# Side-chain edits at the interface of a minibinder and a putative transcriptional regulator

A tyrosine on one helix of the target, a putative transcriptional regulator, offered an aromatic surface in a site that also held lysines, an arginine and an isoleucine. An 87-residue minibinder was modelled against this site.

Target sequence: MNNTIREIIKNKNLKTIEVIRKVGVAKSYFYDVMNGASIPSLQIARRISDELEVPLDELFPEETFETRN

Starting binder sequence: SNIEEIIVPLKDEDGTPYTIAIEFDEEEIELGIYHPGKSIELSGFAATEEMRERFKELARKLKEVYKEKGTLSYEEAMEIIKEIIFQ

In silico complex, binder last:
């Protein structure tokens, strides 16, 4: 899956470890998402979006997230 | 928190992206190899001056080999880690 997480972290001069801690997921899971090996749930994707201050559709331009009603 | 990090983005020979991450805090160093399906975390390295320098050398070597070859296999990365950290 194509995403912009790594580029945004780099461009905003953020620490990846701090982002992971604040999002609240396992490090291996976060790197799997960042490297395109896993698609996060909407809840996790929103946490990443909030932490990076970047809209979901910019972070995951090719993905449509399901929601629960 | 005052954690330093070095992130080394890599690509395996089959094109699979993976990452080697090194975290330094005041007391310890942690090494993570985040490759899909075979990720390893090694922790508890004492944050001595010698070990800090070895991990910085590791990051430089990984980047150097990757830059020269365009890929770095999981097996090659593990051998470089062994040579620099576990000698």
């Amino acid at each position: 899956m194509n995403n912009t997480i790594r580029e945004i972290i780099k461009n905003k001069n953020l620490k990846t470890i701090e982002v992971i801690r604040k999002v609240g997921v396992a490090k291996s899971y976060f790197y799997d998402v960042m490297n395109g090996a896993s698609i996060p749930s909407l809840q996790i994707a929103r946490r990443i979006s909030d932490e990076l201050e970047v809209p979901l559709d910019e972070l995951f331009p090719e993905e449509t997230f399901e929601t629960r009603n | 928190s005052n954690i330093e990090e070095i992130i080394v983005p890599l690509k395996d020979e089959d094109g699979t992206p993976y990452t080697i991450a090194i975290e330094f805090d005041e007391e310890e160093i942690e090494l993570g190899i985040y490759h899909p399906g075979k990720s390893i975390e090694l922790s508890g390295f004492a944050a001595t001056e010698e070990m800090r320098e070895r991990f910085k050398e590791l990051a430089r070597k990984l980047k150097e080999v990757y830059k020269e070859k365009g890929t770095l296999s999981y097996e090659e990365a593990m051998e470089i880690i062994k040579e620099i950290i576990f000698q």

All structures and binding changes were computed rather than measured, and reflect how a structure prediction model judged each variant's interface. Each variant was made from and compared with the template, the best design up to that point. Target residues are labelled as such, and all others belong to the binder.

## Variant 1

The variant with T to S at position 19 and Y to F at position 34 was predicted to bind more tightly than the starting design. F34 kept the packing against target K27, S28 and Y31, suggesting that the ring sufficed without a hydroxyl. S19 still hydrogen-bonded to target N35 but no longer lay against target Y31, which I7 now contacted. Both edits entered the template.

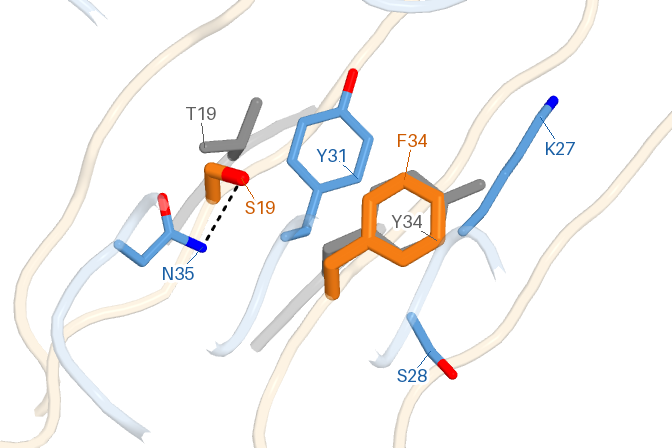
Y to F at position 34 and T to S at position 19, with old side chains gray, new ones orange, and target K27, S28, Y31 and N35 blue. The close-ups each come from a single predicted structure, whose polar contacts are dashed; the description keeps to bonds found in a majority of the models.

## Variant 2

Given E to A at position 23, F to T at position 34 and H to Q at position 35, predicted binding dropped sharply. The binder could not be placed reliably. Alanine cannot form the salt bridge that E23 made with target K27, and threonine offers much less packing surface than F34, so either loss may have mattered. H35 had only grazed target D32. The template was kept.

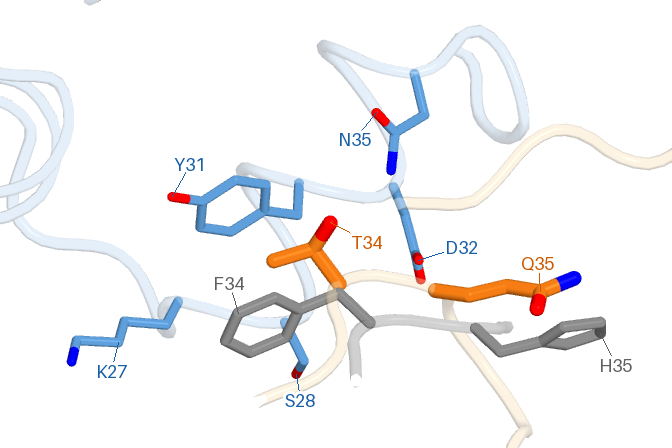
F to T at position 34 and H to Q at position 35, laid onto the template's pose beside target K27, S28, Y31 and D32.

## Variant 3

Once P to D at position 9, E to D at position 23 and D to Y at position 25 were in the sequence, computed affinity was higher. D9, on the first strand, added a salt bridge to target R6, where proline had only packed. The shorter D23 stayed against target I17 but lost the bridge to target K27, while Y25 brushed target I17 from a loop. The new charge pair plausibly helped, although it was not tested alone. All three edits were carried forward.

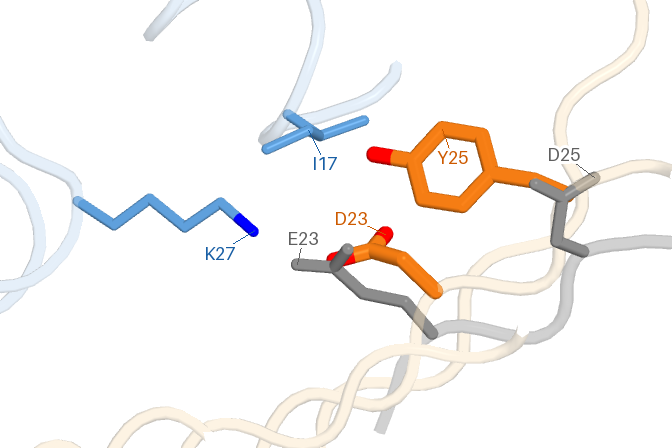
E to D at position 23 and D to Y at position 25, near target I17 and K27.

## Variant 4

The form with E to A at position 5 and F to W at position 34 gripped the target less tightly in the model. E5 had hydrogen-bonded to the backbone of target T16 and I17, at the start of a helix, where free amide groups suit a carboxylate. A5 made no lasting contact. W34 kept the packing partners of F34, which points to position 5 as the likelier cause. Neither edit was retained.

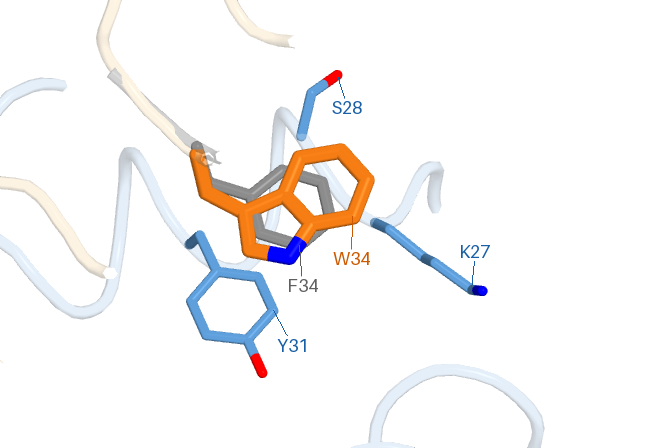
F to W at position 34, with target K27, S28 and Y31.

## Variant 5

E to D at position 5 and E to K at position 41 left a much weaker predicted binder, with no dependable placement. Aspartate keeps the charge but may be too short to reach the backbone of target T16 and I17. On the fourth strand, E41 had rested against target K27, which a lysine could repel. The template stayed unchanged.

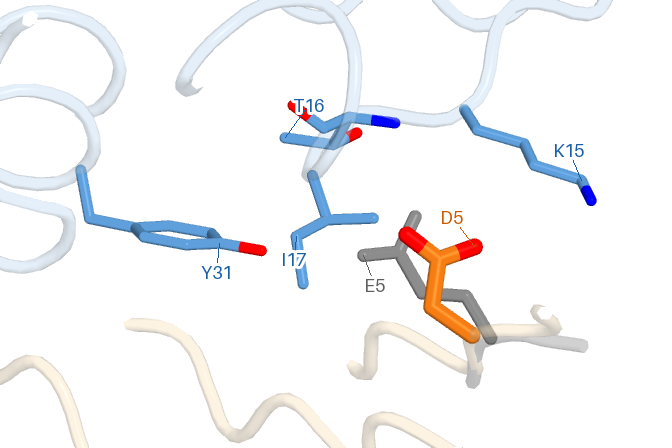
E to D at position 5, with target K15, T16, I17 and Y31.

## Variant 6

As a variant of the template, D to P at position 9 with F to Y at position 34 was expected to be a far weaker binder. Both edits restored starting residues. P9 still touched target R6 but could not form the salt bridge. Y34 kept the ring contacts and added a hydrogen bond to target K27, while D23 lost contact with target I17. The extra bond apparently did not offset the losses, and both edits were dropped.

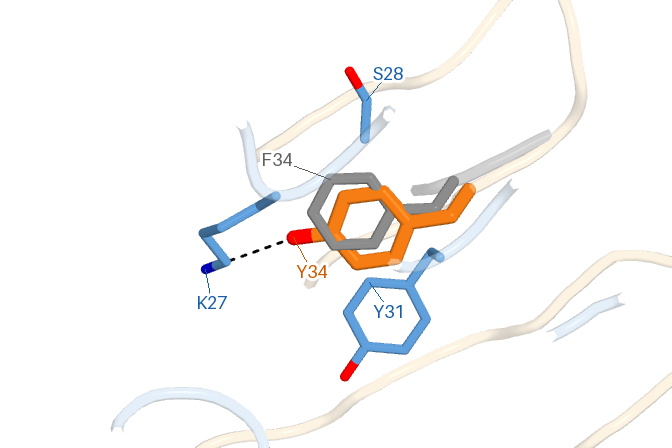
F to Y at position 34, with target K27, S28 and Y31.

## Variant 7

The variant combining E to L at position 5, D to H at position 9 and F to E at position 34 was predicted to bind far less tightly. No reliable arrangement of the complex emerged. The edits removed the carboxylates that had engaged the target backbone and target R6, along with the ring beside target Y31, so their effects could not be separated. None was kept.

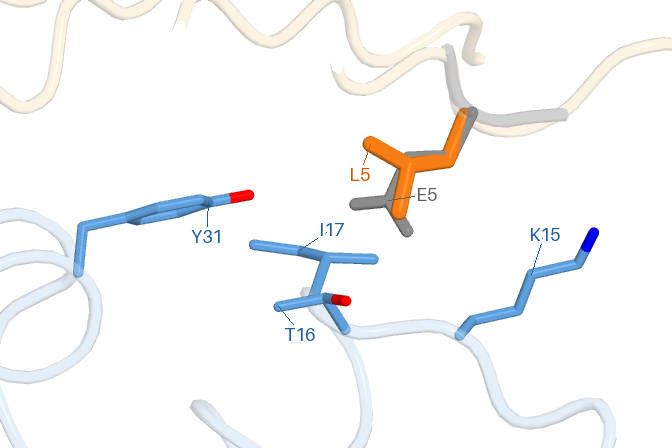
E to L at position 5, laid onto the template's pose near target K15, T16 and I17.

## Variant 8

Given D to M at position 23, E to D at position 30 and F to Y at position 34, modelled binding fell. M23 still lay against target I17, and Y34 against target K27, S28 and Y31. On the third strand, however, D30 lost the salt bridge to target K27, probably through its shorter reach. That loss or the returning hydroxyl may have been costly. The template stood.

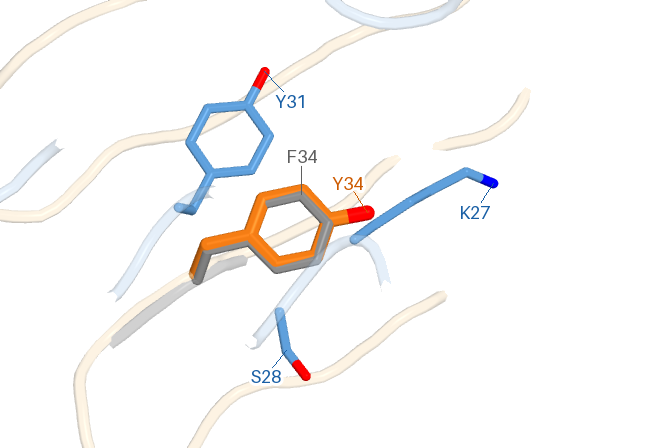
F to Y at position 34, beside target K27, S28 and Y31.

## Variant 9

With I to Q at position 3 and A to S at position 21 in the sequence, predicted affinity was about the same. Q3 gave up the packing on target I17 and only skimmed target K15, while S21, like alanine, scarcely met target Y31. D9 gained a salt bridge to target K10. Either these positions tolerated polar residues or the changes cancelled out. The edits were not adopted.

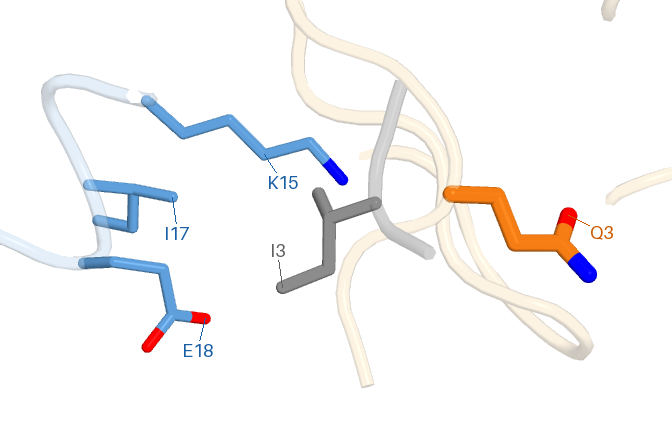
I to Q at position 3, with target K15, I17 and E18.

## Variant 10

The form with E to P at position 5 and P to A at position 36 had a much looser computed grip. P5 lost the hydrogen bonds and packing with target T16 and I17, and proline may also have strained the first strand. In its loop, A36 made only faint contact with target A37, against which P36 had rested. D23 traded its contact with target I17 for a salt bridge to target K27. Both edits were discarded.

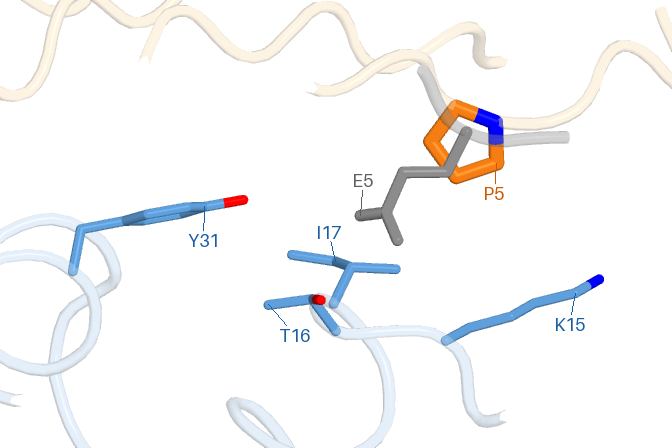
E to P at position 5, with target K15, T16, I17 and Y31.

## Variant 11

I to L at position 7 and S to T at position 19 left a stronger predicted binder. L7 kept the packing against target T16 and Y31 and also reached target R6, perhaps because leucine branches farther from the backbone. T19, like serine in the template, touched target Y31 and hydrogen-bonded to target N35. Elsewhere, N2 gained hydrogen bonds and packing with target K15. This variant became the template.

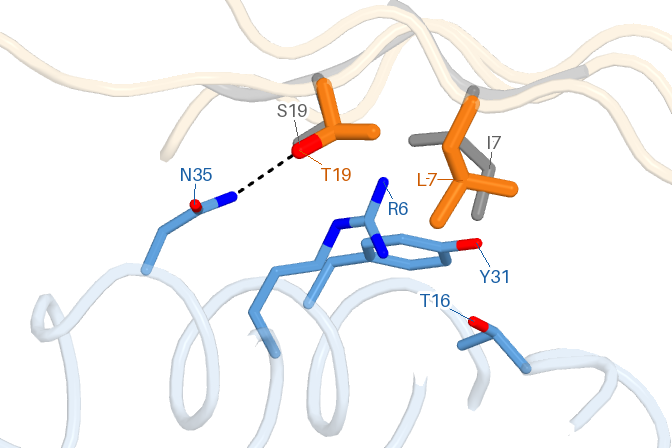
I to L at position 7 and S to T at position 19, with target R6, T16, Y31 and N35.

## Variant 12

Relative to the template, L to E at position 7 with D to H at position 9 was modelled as a weaker binder. E7 hydrogen-bonded to target T16 and Y31 but stopped packing against target R6 and T16. H9 replaced the salt bridge to target R6 with a hydrogen bond, and N2 lost its hold on target K15. The new polar bonds seemed a poor exchange for nonpolar packing and a charge pair, and the template was retained.

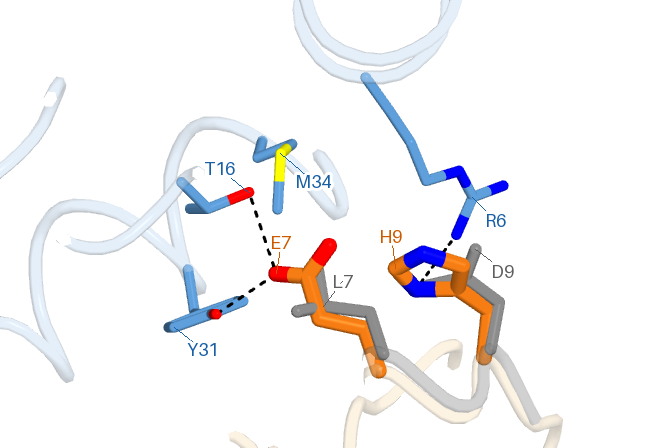
L to E at position 7 and D to H at position 9, with target R6, T16, Y31 and M34.

## Variant 13

The variant with P to I at position 17, A to G at position 21 and Y to V at position 25 was expected to bind far less tightly. The new isoleucine still lay against target N35, and V25 still brushed target I17. G21 lost a marginal contact with target Y31, and N2 left target K15. These contacts did not readily explain so large a drop, although glycine may have destabilised the second strand. None of the edits was carried forward.

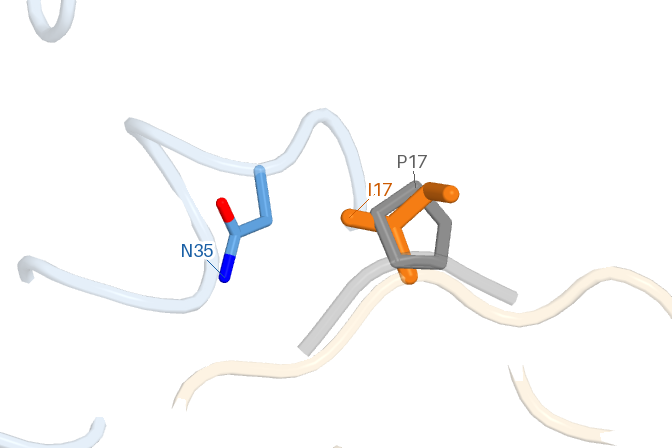
P to I at position 17, beside target N35.

## Variant 14

Given L to N at position 7, D to E at position 9 and Y to F at position 18, computed binding declined. E9 preserved the salt bridge to target R6, and F18 remained at the fringe of target N35. N7 behaved like the earlier E7, hydrogen-bonding to target T16 and Y31 while losing packing against target R6 and T16. This again suggested a nonpolar preference at position 7, though E41 also lost a salt bridge to target K27. The template did not change.

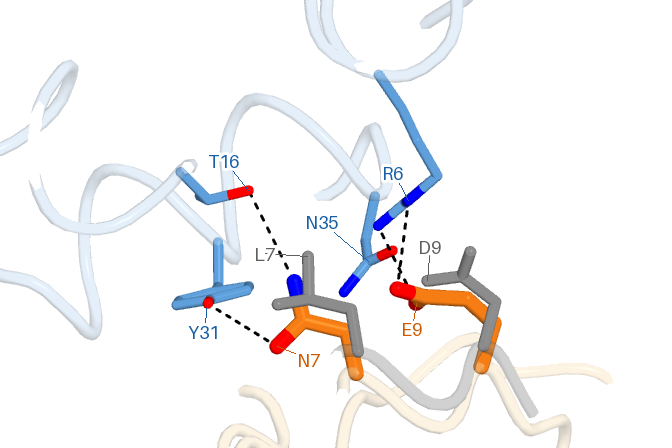
L to N at position 7 and D to E at position 9, with target R6, T16, Y31 and N35.

## Variant 15

Once E to I at position 5 and D to Q at position 9 were introduced, predicted affinity was much lower, and the binder's placement became uncertain. An isoleucine side chain cannot hydrogen-bond to the target backbone, and neutral glutamine cannot form a salt bridge with target R6. Either could have contributed, and neither edit was kept.

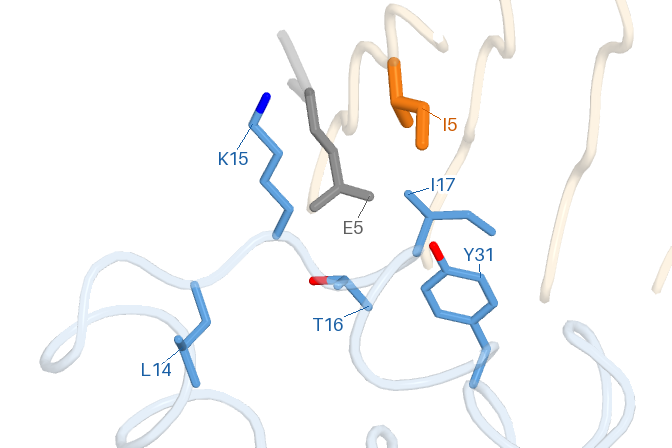
E to I at position 5, with target L14, K15, T16 and I17.

## Variant 16

The form with D to K at position 9 and E to S at position 41 gripped far less tightly in the model, which found no convincing bound position. In the template's arrangement, K9 would face the like charge of target R6, and S41 could not keep the salt bridge to target K27. Poorer charge matching was the likely cause. The edits were rejected.

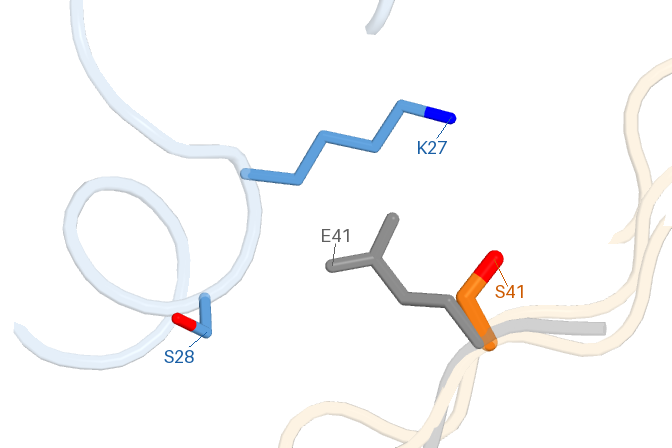
E to S at position 41, laid onto the template's pose near target K27 and S28.

## The final design and the target's preferences

Variant 11 was the best design, with a confidently modelled interface and far stronger predicted binding than the start. It differed from the start by L7, D9, D23, Y25 and F34, position 19 having returned to threonine.

Final binder sequence: SNIEEILVDLKDEDGTPYTIAIDFYEEEIELGIFHPGKSIELSGFAATEEMRERFKELARKLKEVYKEKGTLSYEEAMEIIKEIIFQ

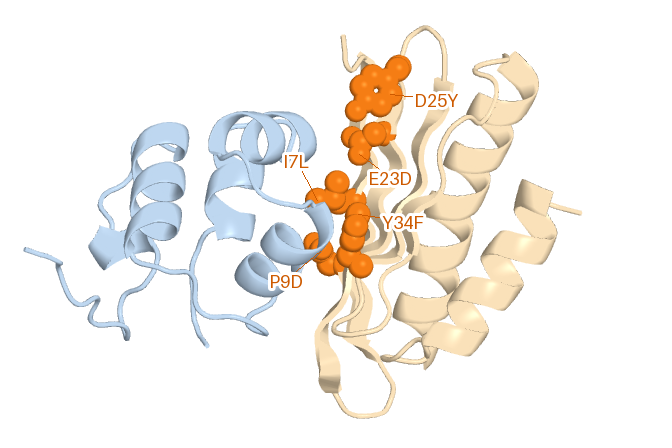
The whole final complex, with the target pale blue, the binder pale orange and the side chains that differ from the start as orange spheres.

Because the edits came in groups, preferences at single positions remain inferences. The predictions favored glutamate at position 5, bonded to the backbone of target T16 and I17, and every variant that replaced it fared worse. They also favored acids opposite the target's basic residues, with D9 at target R6 and the longer E30 and E41 at target K27.

Around target Y31, the predictions favored nonpolar packing from leucine at position 7 and phenylalanine at position 34, plus a small hydroxyl side chain at position 19 to bond with target N35. The best design also kept P17 and P36 against target N35 and A37. The changes to avoid, as modelled, were lysines facing target R6 or K27, shorter acids at positions 5 and 30, polar residues at position 7, and departures from phenylalanine at position 34, even where they added a hydrogen bond.